# Exploring a minibinder for an MpsC family protein

The target is a Na-translocating system MpsC family protein from Virgibacillus alimentarius: MLRTSKQKNAIDKREVIRIYNQINQEIYDTGISQQKIEISENSLMIFAVHKRVEALKILRDNYPELVSYGNTALFTEFKAKLKENIEDLTGMNIMSILMDYDAATQHSCDIIYFDKNIQNK

The starting design is a three-helix minibinder of 64 residues: MKRYLKFAGGELSPEEFEEKAKDIVKEFPNSKQAKIILASIAKLIHGEKLSKEEIKKFSKALYS

Backbone model:
Amino acid sequence: MLRTSKQKNAIDKREVIRIYNQINQEIYDTGISQQKIEISENSLMIFAVHKRVEALKILRDNYPELVSYGNTALFTEFKAKLKENIEDLTGMNIMSILMDYDAATQHSCDIIYFDKNIQNK
Amino acid sequence: MKRYLKFAGGELSPEEFEEKAKDIVKEFPNSKQAKIILASIAKLIHGEKLSKEEIKKFSKALYS
Repeated sequence: MLRTSKQKNAIDKREVIRIYNQINQEIYDTGISQQKIEISENSLMIFAVHKRVEALKILRDNYPELVSYGNTALFTEFKAKLKENIEDLTGMNIMSILMDYDAATQHSCDIIYFDKNIQNK
Repeated sequence: MKRYLKFAGGELSPEEFEEKAKDIVKEFPNSKQAKIILASIAKLIHGEKLSKEEIKKFSKALYS
């Protein structure tokens, strides 16, 4: 067990939650009702249930391409902020962030892939 | 020839956007949210970036 590596690579889940919620407030100005973080090898997964409701549900039903395009643009902004803040928090390098949101159930998932194992060995 | 953003959820050509925008304006002639959404997507389709302020307006038009 490498004490220094563990100490430097230990991810503070409370701070990850704080960062996520801050970004969510900045972009969506809405709350989160449930949240869970899982760590496995190279990945940090953030599961959330959101309080935001689509303002124009009929737009999604009739013009899903426009809503999808808009959501993708918002995901890009969210992921950029998440990458910057999590790298600053942890000192680790993020290779990729995958993000999706299911508006019908208000469930989201973010999968953050680091360039090395972040799990305790 | 034109290159659009390729994300999960597909692509939207300028011609498809203009057709849908006309229908949306007819259906929601007094919706500020619809106008903001259309203006924001128009910028994105033409390769422009949204400012931080524009991002917030866009997200508020899509969600409440």

The site includes a helical target surface carrying Leu66, Tyr69, Gly70 and Leu74, the neighboring stretch from Val53 to Tyr63, and a patch around Ile27 and Tyr28. All structures and binding effects here are computed, and none was measured.

Every change is made in the binder. Each mutant is built from and compared with the reference, the best design so far.

## 1. What does Ser59Met do?

Ser59Met is a much poorer predicted binder. In the reference, this serine in the binder's third helix hydrogen-bonds to the backbone of target Ile27 and rests against target Tyr28 and Leu74. With methionine, no reliable complex emerges. Its side chain cannot donate that hydrogen bond, which may explain the loss.

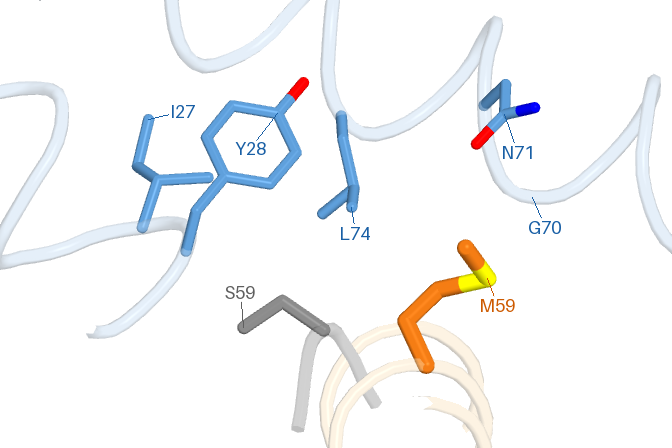
Ser59Met near target Ile27, Tyr28 and Leu74, with the old side chain gray, the new one orange and target residues blue. Here and below, any dashes link polar atoms that lie close in one sampled model; the discussion ignores those that don't recur across predictions.

## 2. How does Tyr63Asn fare?

The calculation disfavors Tyr63Asn. Near the end of the third helix, binder Tyr63 lies against target Tyr28, Arg52, Val53, Glu54 and Tyr101 and hydrogen-bonds to target Asn71. The mutant's placement is uncertain. Asparagine can form hydrogen bonds too, but probably lacks the reach and surface of the ring.

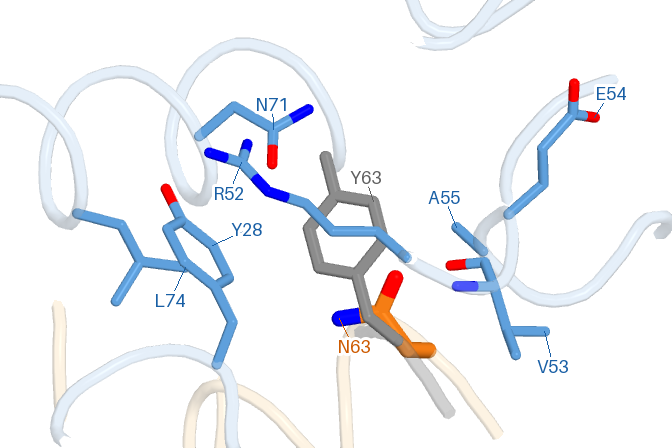
Tyr63Asn beside target Tyr28, Arg52, Val53, Glu54 and Asn71.

## 3. What about Tyr63Ala?

Tyr63Ala is a poorer predicted binder, again without a dependable pose. Alanine removes both the ring and the hydroxyl that could reach target Asn71. Since polar and nonpolar replacements both lose ground, tyrosine's size and shape seem to matter.

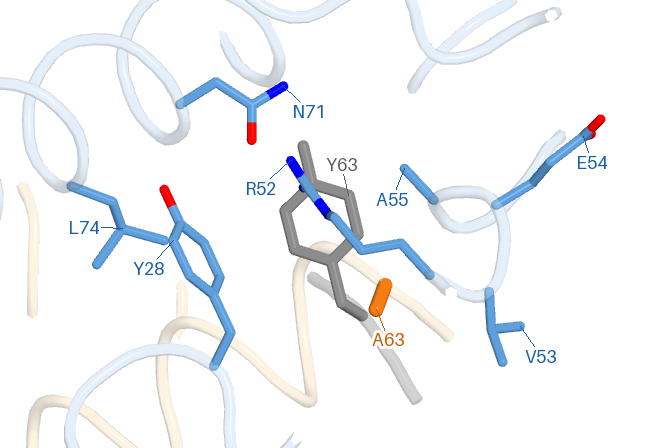
Tyr63Ala beside target Tyr28, Arg52, Val53, Glu54 and Asn71.

## 4. What follows from Leu44Arg+Lys57Ala+Tyr63Asn?

The modelled interface deteriorates sharply, and no convincing pose remains. Besides losing its Tyr63, the binder puts a charge where Leu44, in the second helix, lay against target Tyr69. Binder Lys57 had no stable contact. Tyr63Asn alone cost less, so the other changes probably add harm, though their shares are unknown.

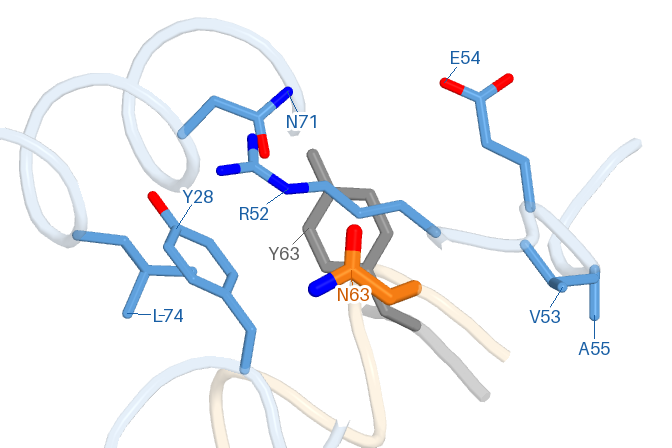
Tyr63Asn in this mutant, with target Tyr28, Val53, Glu54 and Asn71.

## 5. How does Phe7Tyr+Ile24Leu+Gln33Glu compare?

This mutant is a much better predicted binder and becomes the reference, carrying all three changes forward. Binder Leu24, in the first helix, keeps isoleucine's contacts with target Leu59 and Tyr63. Binder Glu33 still touches target Leu56, while the loop residue Tyr7 loses phenylalanine's contact with target Thr72.

Binder Asp23 gains a backbone hydrogen bond to target Tyr63, and binder Ser64 loses a hydrogen bond to the backbone of target Val53. Leucine may fit its hydrophobic surroundings better, but these contacts hardly explain so large a gain, and no single change can be credited.

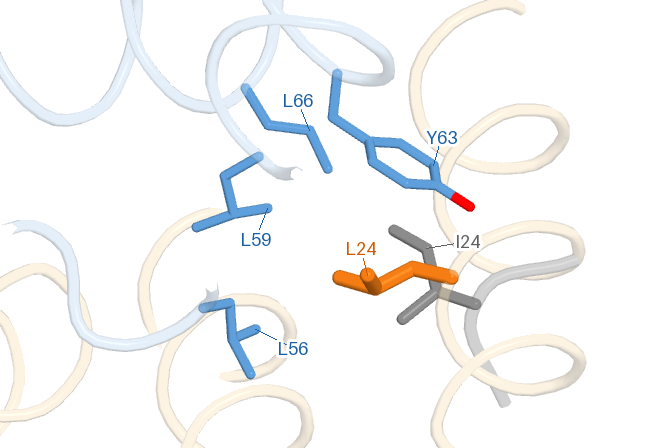
Ile24Leu among target Leu56, Leu59, Tyr63 and Leu66.

## 6. What happens with Leu24Met+Glu33Arg+Leu62Val?

The calculation strongly disfavors this combination. Binder Met24 adds a contact with target Leu66, and Arg33 adds one with target Ala55. Binder Val62 keeps its backbone hydrogen bond to target Ala55 but no longer reaches target Gly70.

Binder Leu12 and Phe17 also leave target Tyr69 and Leu66 for target Glu65, and the binder's Asp23 hydrogen bond disappears. Lost hydrophobic packing could be responsible, as could the charge reversal at binder position 33.

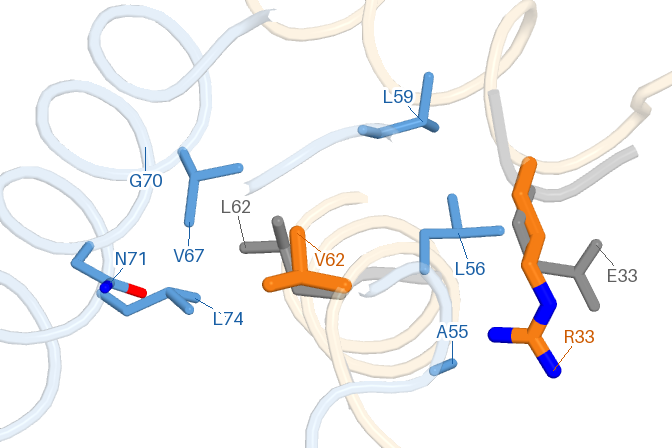
Leu62Val and Glu33Arg with target Ala55, Leu56, Leu59 and Gly70.

## 7. What comes of Tyr7Ile+Leu62Glu+Tyr63Leu?

The result is a far poorer predicted binder, in a shifted pose. Binder Ile7 gains contacts with target Ser68, Tyr69 and Thr72. However, binder Glu62 trades target Ala55 and Gly70 for Glu54, bringing like charges together. Binder Leu63 leaves the tyrosine's site, including target Asn71, for target Ile58 and Leu59. Dislodging the end of the third helix plausibly outweighs the new loop contacts.

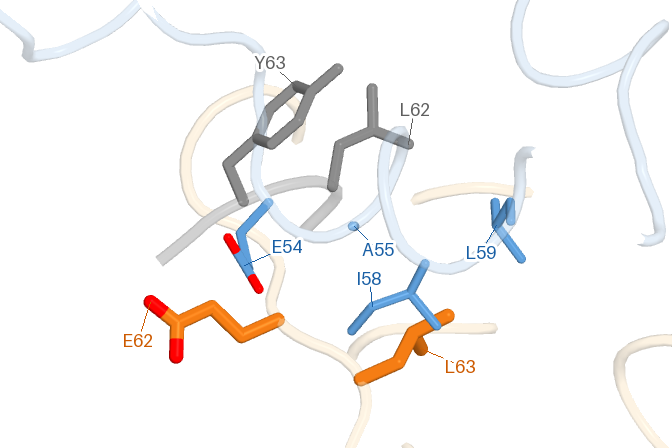
Tyr63Leu and Leu62Glu near target Glu54, Ala55, Ile58 and Leu59, with the old binder laid onto the new pose.

## 8. What is the effect of Tyr7Phe+Lys20Met+Phe58Asn?

Here the modelled interface deteriorates greatly. Binder Phe7 touches target Tyr69 and Thr72. Binder Met20 stays against target Glu65 and Leu66 but cannot make lysine's salt bridge to Glu65. Binder Asn58 hydrogen-bonds to the backbone of target Gly70, where phenylalanine covered Gly70 and Leu74.

The salt bridge from binder Lys60 to target Asp29 also goes. Glycine leaves room for a broad ring, so losing binder Phe58 is a plausible cause, though not an isolated one.

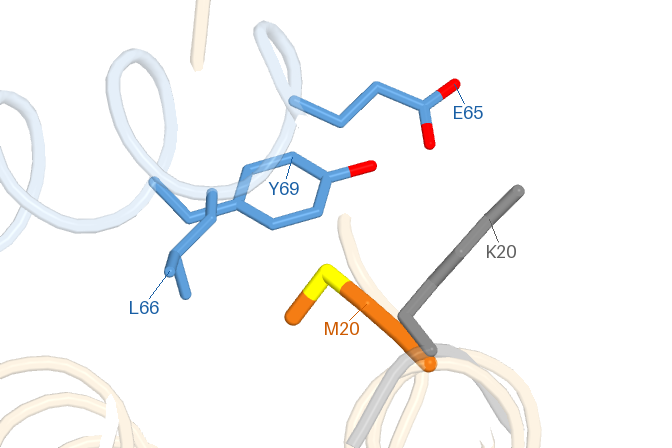
Lys20Met near target Glu65, Leu66 and Tyr69, with the old binder laid onto the new pose.

## 9. Where does Phe17Ile lead?

Phe17Ile is favored by the calculation and is kept in the new reference. In the binder's first helix, phenylalanine lay on target Leu66, whereas isoleucine meets target Glu65 and Tyr69. The pose shifts, bringing binder Ala21 and Leu24 against Leu66. The smaller side chain may let the helix settle more snugly, enough to offset losing the salt bridge between binder Lys20 and target Glu65.

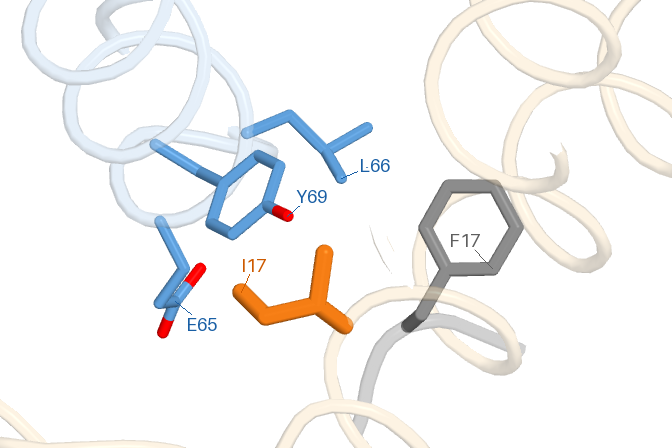
Phe17Ile beside target Glu65, Leu66 and Tyr69.

## 10. What does Leu5Phe+Ala8Pro+Ile36Val do?

Predicted binding is about the same, so the reference stays. Binder Phe5 reaches target Ser68, Tyr69 and Thr72, where leucine had no lasting contact. Binder positions 8 and 36 have no steady partners before or after. Binder Lys20 regains its salt bridge to target Glu65 as Ile17 loses touch with that residue. The extra contacts bring no net benefit.

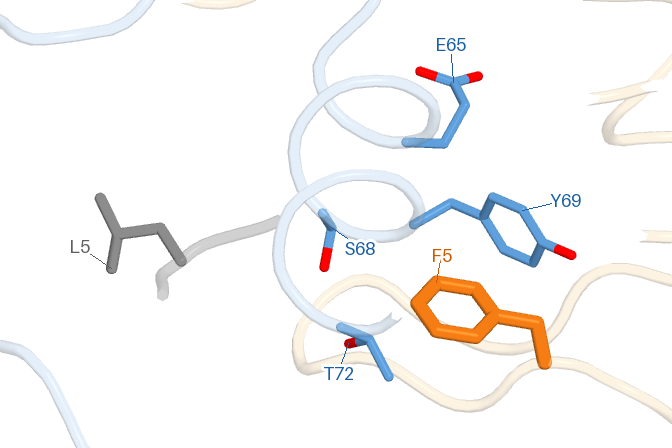
Leu5Phe near target Glu65, Ser68, Tyr69 and Thr72, with the old binder laid onto the new pose.

## 11. How does Ala8Pro+Ile45Val+Lys52Ser fare?

The calculation has no clear preference, and the changes are not kept. Binder Pro8 gains a contact with target Ser68, while the shorter Val45 only grazes target Tyr69, against which isoleucine packed. Binder Ser52 hydrogen-bonds to target Lys81, where lysine merely brushed target Glu26. Small gains and losses may cancel.

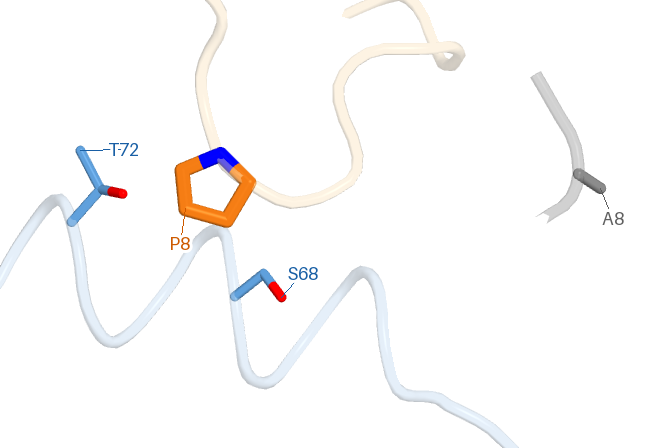
Ala8Pro near target Ser68 and Thr72, with the old binder laid onto the new pose.

## 12. What happens with Ile37Lys?

Ile37Lys is a much poorer predicted binder, with no trustworthy placement on the target. The isoleucine, in the binder's second helix, sits against target Leu59. Lysine would bring a charge into this hydrophobic contact, and shielding that charge from water is probably costly.

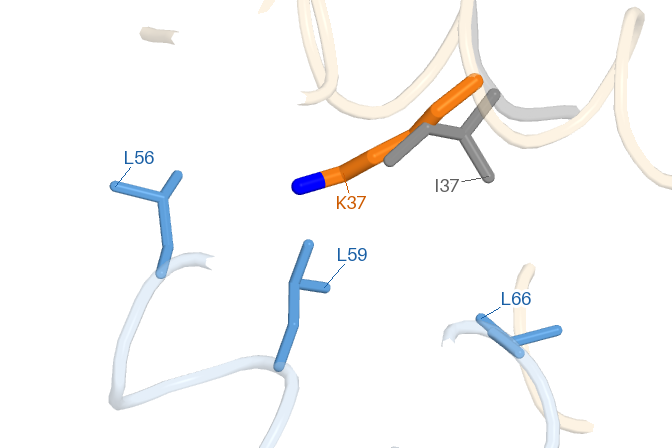
Ile37Lys near target Leu56, Leu59 and Leu66, with the mutant laid onto the reference pose.

## 13. What follows from Ala21Phe?

With Ala21Phe, the modelled interface deteriorates markedly. Both side chains touch target Leu66. Although some contacts appear elsewhere, binder Ile17 leaves target Glu65, Ile37 leaves target Leu59, and Asp23 loses its backbone hydrogen bond to target Tyr63. The ring seems too bulky for a spot where the first helix approaches closely.

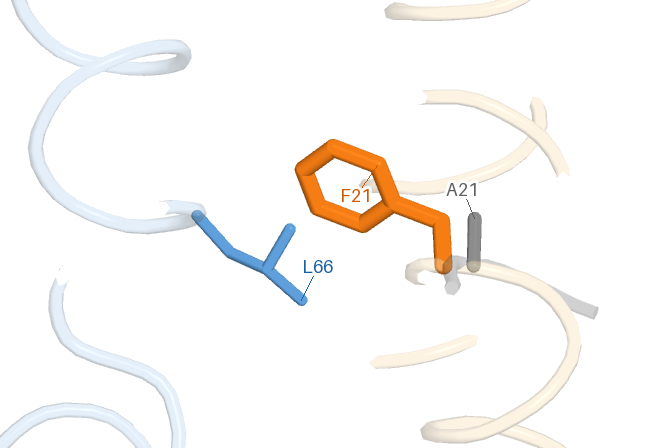
Ala21Phe beside target Leu66.

## 14. How does Leu24Met compare?

Leu24Met leaves predicted binding essentially unchanged, and leucine stays. Methionine keeps target Tyr63 and Leu66 but loses Leu59. The binder's Asp23 hydrogen bond goes, while its Ala8 gains a backbone hydrogen bond with target Tyr69. A flexible hydrophobic side chain appears acceptable here. This points toward the other changes in mutant 6, although that mutant had a different reference.

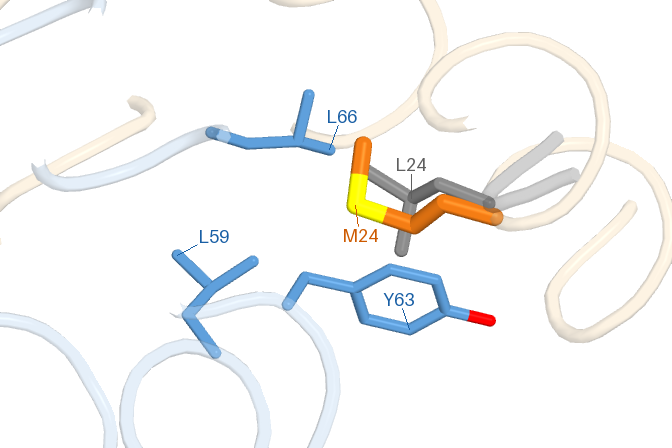
Leu24Met among target Leu59, Tyr63 and Leu66.

## 15. What is the effect of Ile41Arg?

Ile41Arg is heavily disfavored by the calculation, which finds no credible pose. Binder Ile41 lies against target Tyr69, alongside binder Leu44 and Ile45. Arginine can pair with aromatic rings, but here its length and charge probably disrupt a compact hydrophobic cluster.

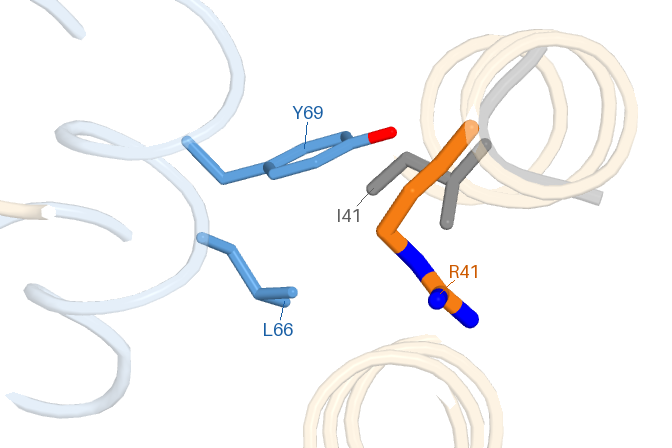
Ile41Arg near target Leu66 and Tyr69.

## 16. What comes of Lys20Tyr+Ile45Trp+Ser64Gln?

These changes make a far poorer predicted binder. Binder Tyr20 extends lysine's contact with target Leu66 to target Tyr63 and Glu65. Despite its size, binder Trp45 scarcely meets target Tyr69, and Gln64, like serine, only skims target Leu56. Binder Leu44 loses target Tyr69, and Ile55 loses target Leu74. Added bulk may unsettle the packing, but the changes cannot be separated.

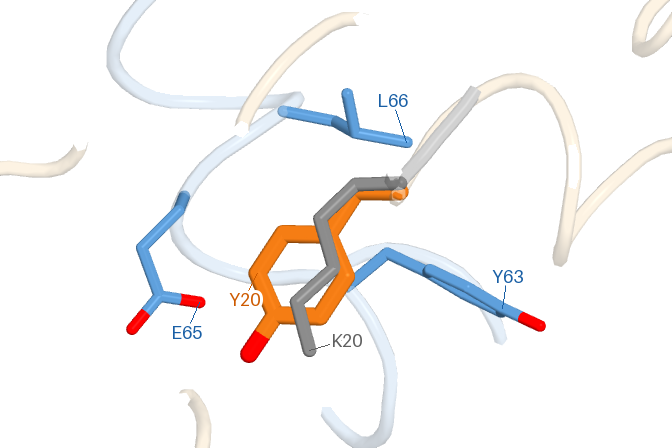
Lys20Tyr beside target Tyr63, Glu65 and Leu66.

## 17. What does Ser59Arg do?

The calculation disfavors Ser59Arg. Arginine keeps the hydrogen bond to the backbone of target Ile27 and the contact with target Leu74. It also touches target Tyr28 and forms a salt bridge with target Asp29, so the contacts do not explain the decline. Its ability to donate a hydrogen bond may be why it holds a pose where methionine did not.

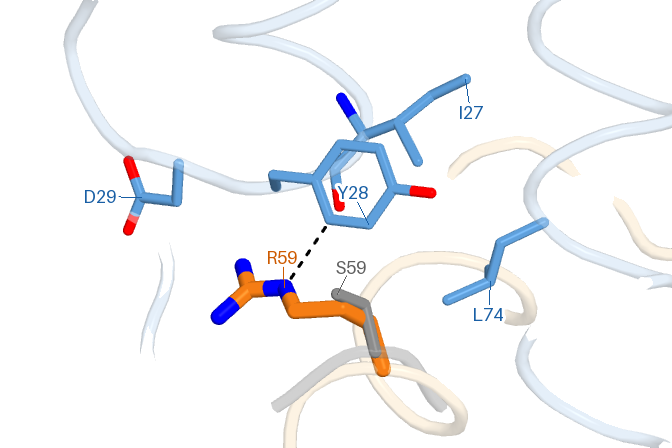
Ser59Arg with target Ile27, Tyr28, Asp29 and Leu74.

## Which design ranks highest?

Mutant 9, carrying Phe7Tyr+Phe17Ile+Ile24Leu+Gln33Glu, is a much better predicted binder than the starting design, and its interface is modelled with confidence.

Its sequence is: MKRYLKYAGGELSPEEIEEKAKDLVKEFPNSKEAKIILASIAKLIHGEKLSKEEIKKFSKALYS

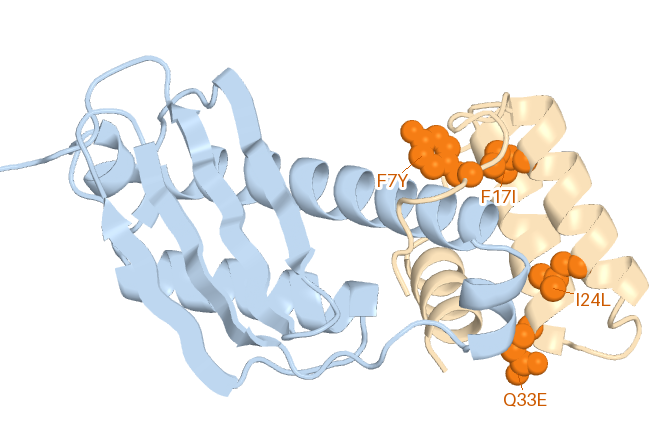
The final complex, with the target pale blue, the binder pale orange and the side chains that differ from the start as orange spheres.

## What does this target want from a binder?

The predictions favor a closely fitted hydrophobic face across target Leu59, Tyr63, Leu66 and Tyr69. On the binder's first helix, that means isoleucine over phenylalanine at 17, a small residue at 21, and leucine or methionine at 24. On the second, they favor nonpolar residues at 37 and 41, with Leu44 and Ile45 also lining target Tyr69.

On the third helix, they favor serine at 59, hydrogen-bonded to the backbone of target Ile27, and tyrosine at 63, reaching target Asn71. Binder Phe58 and Leu62 cover target Gly70 and appear worth keeping, though they were changed only in combinations.

The predictions argue against positive charge at binder positions 37 and 41, a bulky ring at 21, long side chains at 59, and smaller substitutes for binder Tyr63. Extra contacts from the binder's opening loop brought no evident gain, and a new salt bridge did not guarantee a better predicted binder.